The target is a histidine kinase domain-containing protein from the Terrabacteria group, possibly just one domain of it.

Target sequence: MEPTLFRIIQEAMNNARKHARAKNVEVAVAFQPHAVSAIVRDDGVGFDVAAAEGRLDSGRHLGMISMRERAELEKGRLEIRSQIGKGTEVRVSFEH

Starting nanobody, numbered sequentially along the chain: EVQLVESGGGLVQAGGSLRLSCVASGITLSKLLNAWYRQPPGNERDWVATIINGYGLYADSVKGRFTVSRDNAKNTLYLQMNSLEPEDTATYYCWDWKNDIWGQGTLVTVSS

Predicted complex (target, then binder):
Amino acid sequence: MEPTLFRIIQEAMNNARKHARAKNVEVAVAFQPHAVSAIVRDDGVGFDVAAAEGRLDSGRHLGMISMRERAELEKGRLEIRSQIGKGTEVRVSFEH
Amino acid sequence: EVQLVESGGGLVQAGGSLRLSCVASGITLSKLLNAWYRQPPGNERDWVATIINGYGLYADSVKGRFTVSRDNAKNTLYLQMNSLEPEDTATYYCWDWKNDIWGQGTLVTVSS
Repeated sequence: MEPTLFRIIQEAMNNARKHARAKNVEVAVAFQPHAVSAIVRDDGVGFDVAAAEGRLDSGRHLGMISMRERAELEKGRLEIRSQIGKGTEVRVSFEH
Repeated sequence: EVQLVESGGGLVQAGGSLRLSCVASGITLSKLLNAWYRQPPGNERDWVATIINGYGLYADSVKGRFTVSRDNAKNTLYLQMNSLEPEDTATYYCWDWKNDIWGQGTLVTVSS
């Protein structure tokens, strides 16, 4: 779980640096009795999530697939929220 | 200039302990994310531990034996390594996400 959580955080942070040209990136991790979760939020350019998921040659598409697959292997939940001009937020949680 | 310098490596017998230090200059370690990686002889660099907001995340092979911590006053990242095993033999590197820089490494050798 912790290795998977770190890899998802790392990918989200790399996307913020590589694709979003964000000035600020925020990262938080929360440990709860029944869950562990993380949020990576940036103030970059943002993107259209549906459009990016449809583009096979997009680095964002491959990064999103990787994060979703990592989360699914451990029955986690992954949410990506982004809008052009509004930055990006990646949330991941694992219940136990 | 931004620089990370590791120290504290050496030769130690199995079951022993070492504390590694990573001193930063040109950046403040209290930012986002710092990590330790290691490169065993003849192998690729592997993730060991990460500190985020004062919480540590650990590779399965070191969980319960290693502890990552940060001293903001000294601008230093630490890795406390207990119950060392020969398989922990590696060059250990600290890494800063924001500047994408690595230290030069410190060698840890664990003998049986």

All structures and binding effects here are computed rather than measured, so they may be mistaken.

Round 1 applies p.Gly54Asp/p.Gly56Pro/p.Lys98Tyr to the starting nanobody, our first template. In CDR2, Gly54 has no steady contact and Gly56 only grazes the target's Glu2 and Phe31, while Lys98 in CDR3 brushes the target's Arg17. Predicted binding is essentially unchanged, and the template stays. The new residues engage the target no more than the old ones, probably because they sit at the edge of the interface.

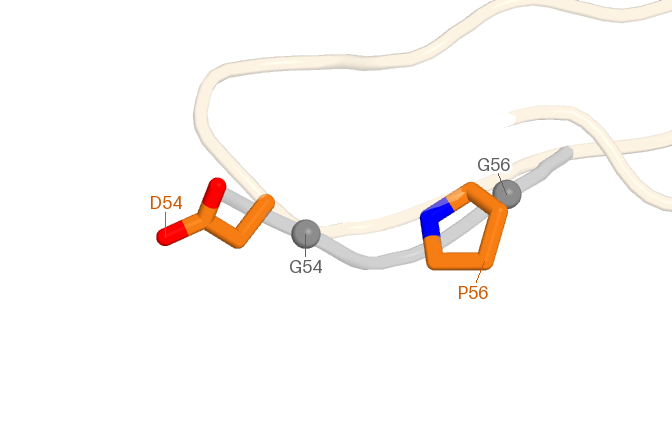
The sites of p.Gly56Pro and p.Gly54Asp, with old side chains gray and new ones orange; target residues, blue in the close-ups, are too distant to appear here. Each close-up shows one of several predicted models, with close polar atoms joined by dashes; the text follows the consensus of the predictions, so the two can differ.

Round 2 tries p.Thr50Val/p.Leu57Arg/p.Lys98Ala. In CDR2, Thr50 rests against the target's Phe6 and Leu57 against its Glu2, Phe6 and Phe31; Lys98 is the marginal contact with Arg17. The result is a large predicted loss, and the mutations are dropped. No reliable binding pose emerges. Pushing a charged arginine between the target's phenylalanines is a plausible cause, but the three effects cannot be separated.

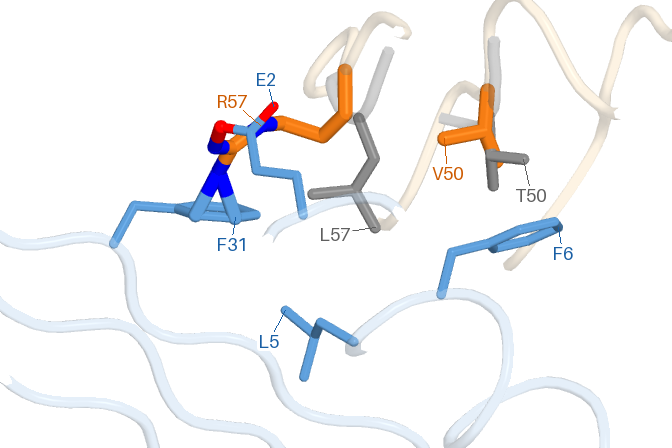
p.Leu57Arg and p.Thr50Val beside the target's Glu2, Leu5, Phe6 and Phe31.

Round 3 makes p.Leu33Ile in CDR1, where the leucine lies against Phe6 and Met13 on a target helix. This brings a predicted loss, so Leu33 stays. Isoleucine keeps Met13 but loses Phe6, and the binder's Trp97 gives up its hydrogen bond to the target's Asn14. Isoleucine is as large as leucine but branches closer to the backbone, a shape that may fit this helix less well.

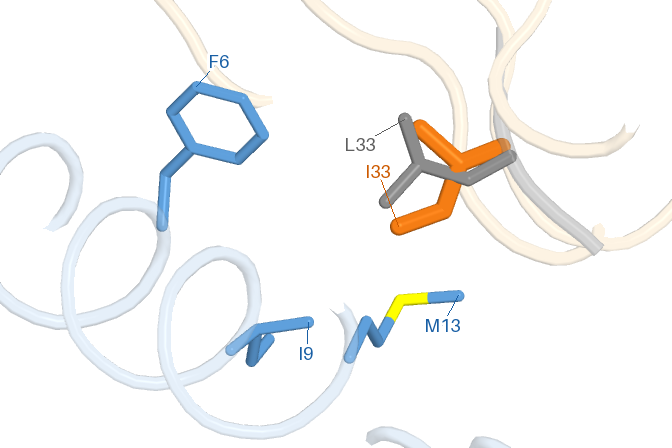
p.Leu33Ile with the target's Phe6, Ile9 and Met13.

In round 4, p.Thr50Ser removes a methyl group from a residue touching the target's Phe6. It yields a predicted gain and becomes the template. Serine still meets Phe6, and the binder's Trp97 picks up a hydrogen bond to the backbone of the target's Met13. The smaller side chain may let the two surfaces settle together more comfortably.

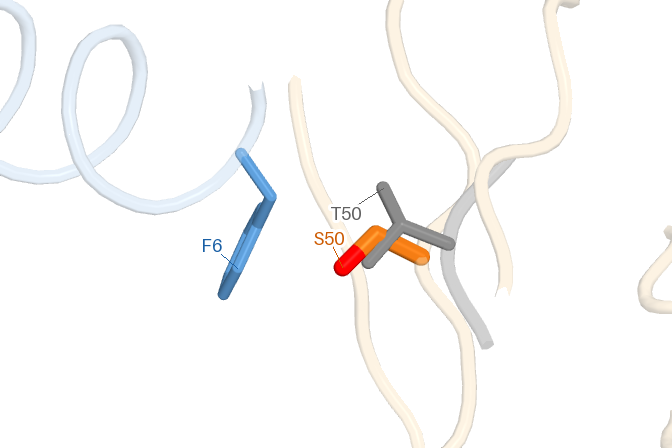
p.Thr50Ser next to the target's Phe6.

Round 5 combines p.Asn34Thr/p.Ile52Val/p.Gly56Ala. Asn34 in CDR1 has no steady contact, and Gly56 skims the target's Glu2 and Phe31. Ile52 in CDR2 sits on a hydrophobic patch formed by the target's helical Ile9 and strand residues Val27 and Val29. Together they give a predicted gain, and all three enter the template. Each position keeps its previous contacts, while the binder's Asn53 now leans on the target's Val27, and its Asp60 on Pro3. A smaller residue at 52 or a stiffer one at 56 might seat the loop better, but no single mutation can take the credit.

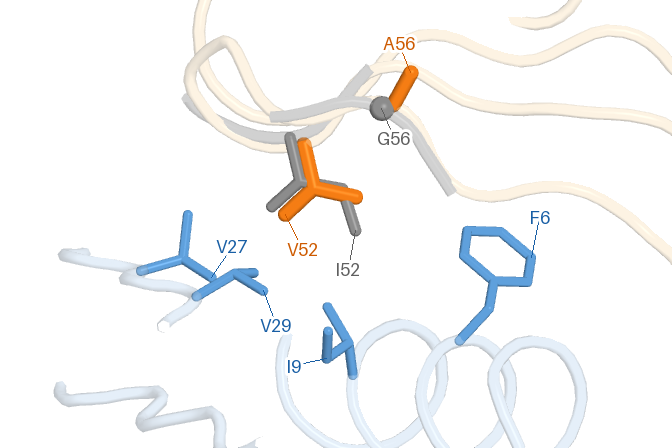
p.Ile52Val and p.Gly56Ala, with the target's Phe6, Ile9, Val27 and Val29.

Round 6 tests p.Leu33Thr, replacing the leucine that touches the target's Phe6 and Met13. A large predicted loss follows, and the template is kept. The variant cannot be placed on the target with confidence. Threonine is shorter, branches early and brings a hydroxyl to a greasy surface, all of which probably count against it.

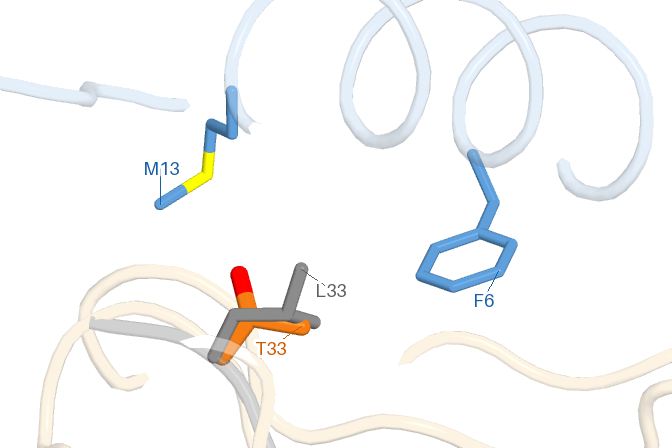
p.Leu33Thr, overlaid on the template's pose, near the target's Phe6 and Met13.

Round 7 repeats p.Leu33Ile on the current template, where Leu33 still spans the target's Phe6 and Met13. Again there is a predicted loss, and the leucine remains. This time isoleucine touches both residues, so a missing contact cannot be the whole explanation. How snugly the side chain fits seems to matter too.

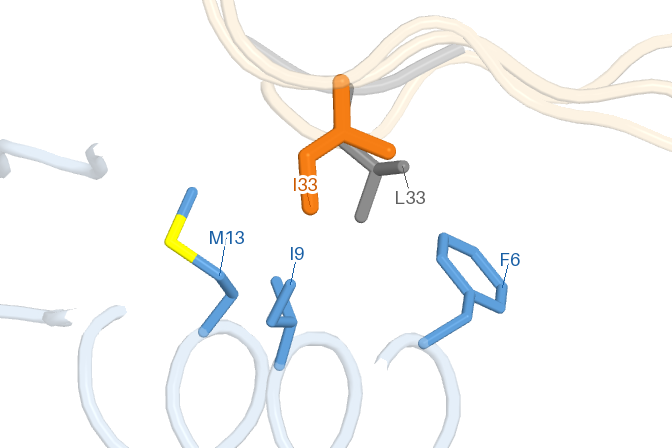
p.Leu33Ile in the updated template, with the target's Phe6, Ile9 and Met13.

Round 8 puts p.Leu33Val at the same contact with the target's Phe6 and Met13. It is set aside after a predicted loss. Valine also reaches both partners. Isoleucine, valine and threonine all branch at the beta carbon, which suggests that the site prefers leucine's later branch, and the polar member of the trio fares worst.

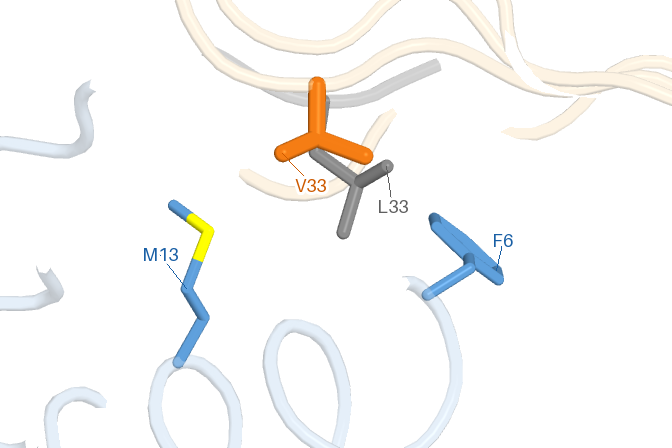
p.Leu33Val against the target's Phe6 and Met13.

Round 9 makes p.Ser50Thr, restoring the original residue where serine touches the target's Phe6. The reversal produces a predicted loss, so Ser50 stays. Threonine holds the Phe6 contact, and the binder's framework Tyr37 now touches that ring too. Despite the added contact, serine has come out ahead in both directions, suggesting little room for the methyl group.

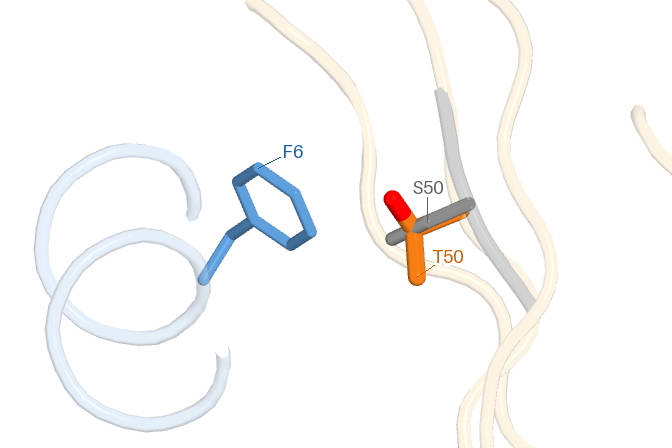
p.Ser50Thr beside the target's Phe6.

In round 10, p.Leu57Phe enlarges a residue lying against the target's Glu2, Phe6 and Phe31. The prediction shows neither gain nor loss, and the template keeps leucine. The ring also reaches the target's Leu5 and Val29, and the binder's Tyr55 forms a hydrogen bond to the Val29 backbone. However, the binder's Val52 loses Val27 and Val29, and its Trp47 loses Glu2. The extra bulk appears to trade one set of contacts for another.

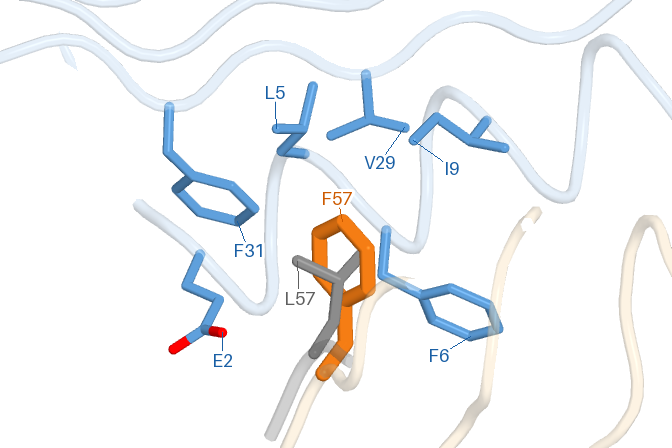
p.Leu57Phe among the target's Glu2, Leu5, Phe6, Ile9, Val29 and Phe31.

Round 11 reverses a charge with p.Lys98Asp, where the lysine only brushes the target's Arg17. The predicted loss is large, and Lys98 is retained. Rather than pairing with the arginine, aspartate makes no steady contact, and the pose shifts. The binder's Leu32 leaves the target's Val25 and Val27, its Leu33 swaps Phe6 for Gln10, and its Trp47 picks up Arg7 and Gln10. Tyrosine was tolerated here in round 1, so a positive charge seems dispensable. Aspartate may instead disturb CDR3, though the contacts do not show how.

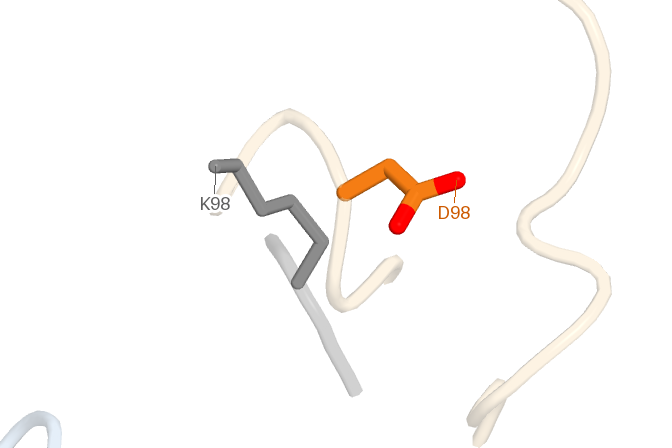
The site of p.Lys98Asp, with no target residue near enough to draw.

Round 12 introduces p.Trp97Tyr in CDR3. The tryptophan lies on the target's Met13, Arg17 and Val25, hydrogen bonds to Asn14 and the Met13 backbone, and bonds to Arg17 through its own backbone. Replacing it causes a large predicted loss, and the template stands. No dependable pose is found. Tyrosine's smaller ring probably cannot bridge helix and strand as the indole does.

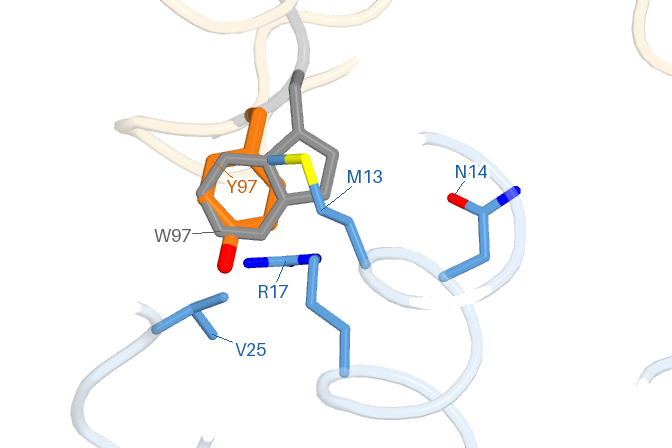
p.Trp97Tyr with the target's Met13, Asn14, Arg17 and Val25.

Round 13 cuts back a CDR2 side chain with p.Tyr55Ala, where the tyrosine rests on the target's Val29 and Phe31. The outcome is a predicted gain, making this the new template. Alanine keeps Val29 and lets go of Phe31. The contacts alone do not explain the gain, though the bulky ring may have crowded the loop against the strand.

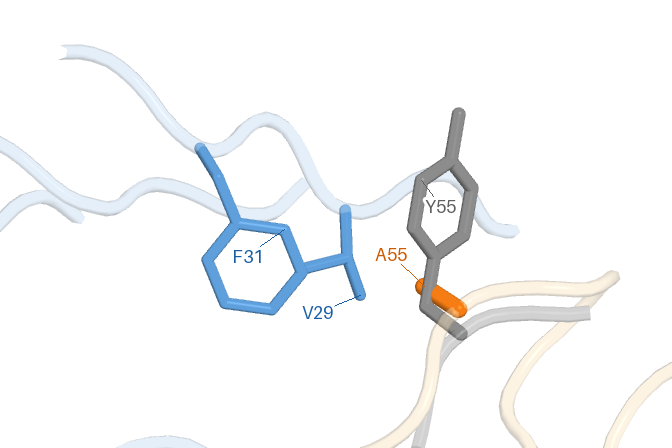
p.Tyr55Ala beside the target's Val29 and Phe31.

Round 14 tries p.Ala56Pro, at a residue that just skims the target's Glu2 and Phe31. Predicted binding holds level, and Ala56 stays. Proline makes the same faint contacts. As in round 1, the loop seems to accept a rigid residue here without benefiting.

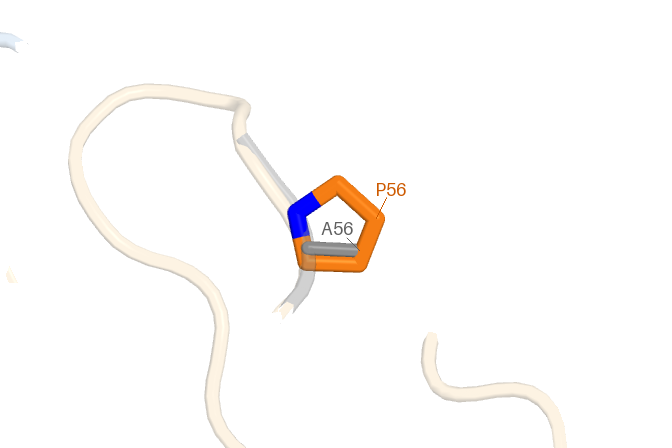
The site of p.Ala56Pro, with no target residue in drawing range.

Round 15 brings p.Ser50Gly/p.Asn53Val/p.Ala55Pro to CDR2. Ser50 touches the target's Phe6, Asn53 lies on Val27 and hydrogen bonds to its backbone, and Ala55 touches Val29. The set registers a predicted loss and is not kept. Glycine hardly reaches Phe6, which the binder's Ala35 now contacts. Valine still lies on Val27 but lacks the hydrogen bond, and proline touches both Val29 and Phe31. The missing bond and the thinner contact at 50 are plausible causes, though neither is tested alone.

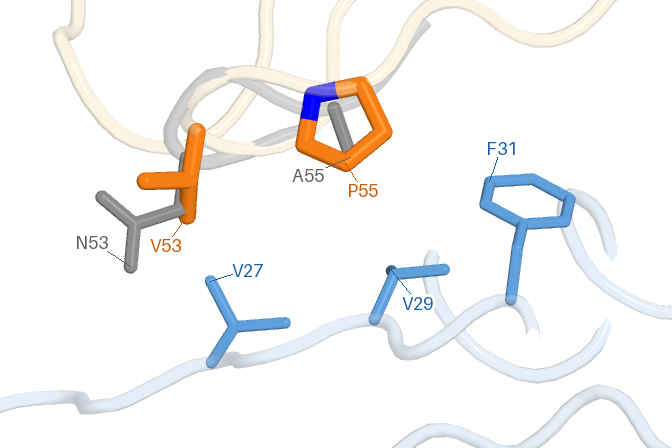
p.Ala55Pro and p.Asn53Val along the target's Val27, Val29 and Phe31.

Round 16 combines p.Asn53Gln/p.Ala56Gly/p.Trp97Tyr. Asn53 holds the target's Val27 by packing and a hydrogen bond, Ala56 grazes Glu2 and Phe31, and Trp97 spans Met13, Arg17 and Val25. With a large predicted loss, the variant is discarded. Glutamine loses the hydrogen bond and scarcely meets Val27, and glycine only brushes Phe31. Tyrosine keeps the contacts and hydrogen bonds with Met13 and Arg17 but misses Val25. Round 12 makes it the likeliest cause, although the other mutations may contribute.

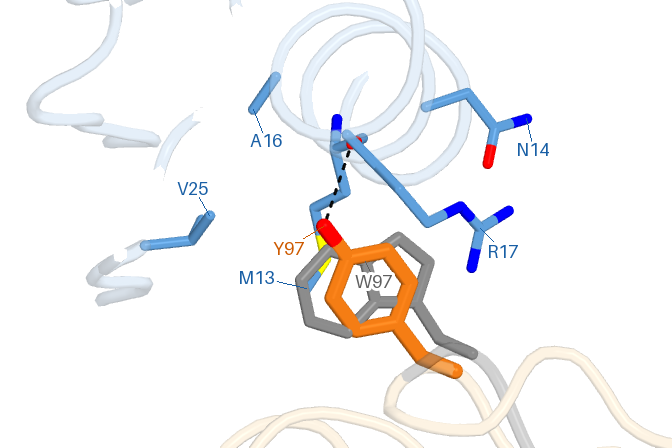
p.Trp97Tyr near the target's Met13, Asn14, Ala16, Arg17 and Val25.

The best design overall is the template from round 13, carrying p.Asn34Thr/p.Thr50Ser/p.Ile52Val/p.Tyr55Ala/p.Gly56Ala. It shows a large predicted gain over the start, with a confidently modelled interface.

Final sequence: EVQLVESGGGLVQAGGSLRLSCVASGITLSKLLTAWYRQPPGNERDWVASIVNGAALYADSVKGRFTVSRDNAKNTLYLQMNSLEPEDTATYYCWDWKNDIWGQGTLVTVSS

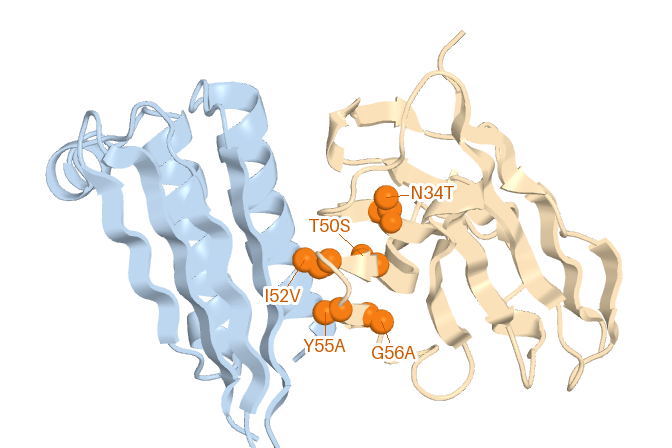
The final complex, with the target pale blue, the binder pale orange and the side chains that differ from the start as orange spheres.

For this target, the predictions favor a binder that closely covers the hydrophobic surface between helix and strands. The binder's Leu33 on the target's Phe6 and Met13 and its Trp97 across Met13, Arg17 and Val25 look central, since every replacement tried brings a predicted loss. In CDR2, the predictions favor compact side chains: serine at 50 against Phe6, alanine at 55 against Val29 and, on less direct evidence, valine at 52 against Ile9, Val27 and Val29. Position 57 accepts leucine or phenylalanine beside Phe6 and Phe31, and Asn53 appears well sized to bond with the Val27 backbone.

Around this core, the modelled binder sets Leu32 on the target's Met13, Val25 and Val27, and Trp47 on Glu2, Pro3 and Phe6. It adds hydrogen bonds from Tyr37 to Gln10 and from the Tyr58 backbone to Glu2, and salt bridges from Lys63 to Glu2 and from Asp100 to Arg17, though none of these binder positions is varied. The predictions argue against beta-branched residues at binder positions 33 and 50, tyrosine at 55 or 97, aspartate at 98 and, tentatively, arginine at 57. Throughout, they favor a good fit over simply touching more of the target.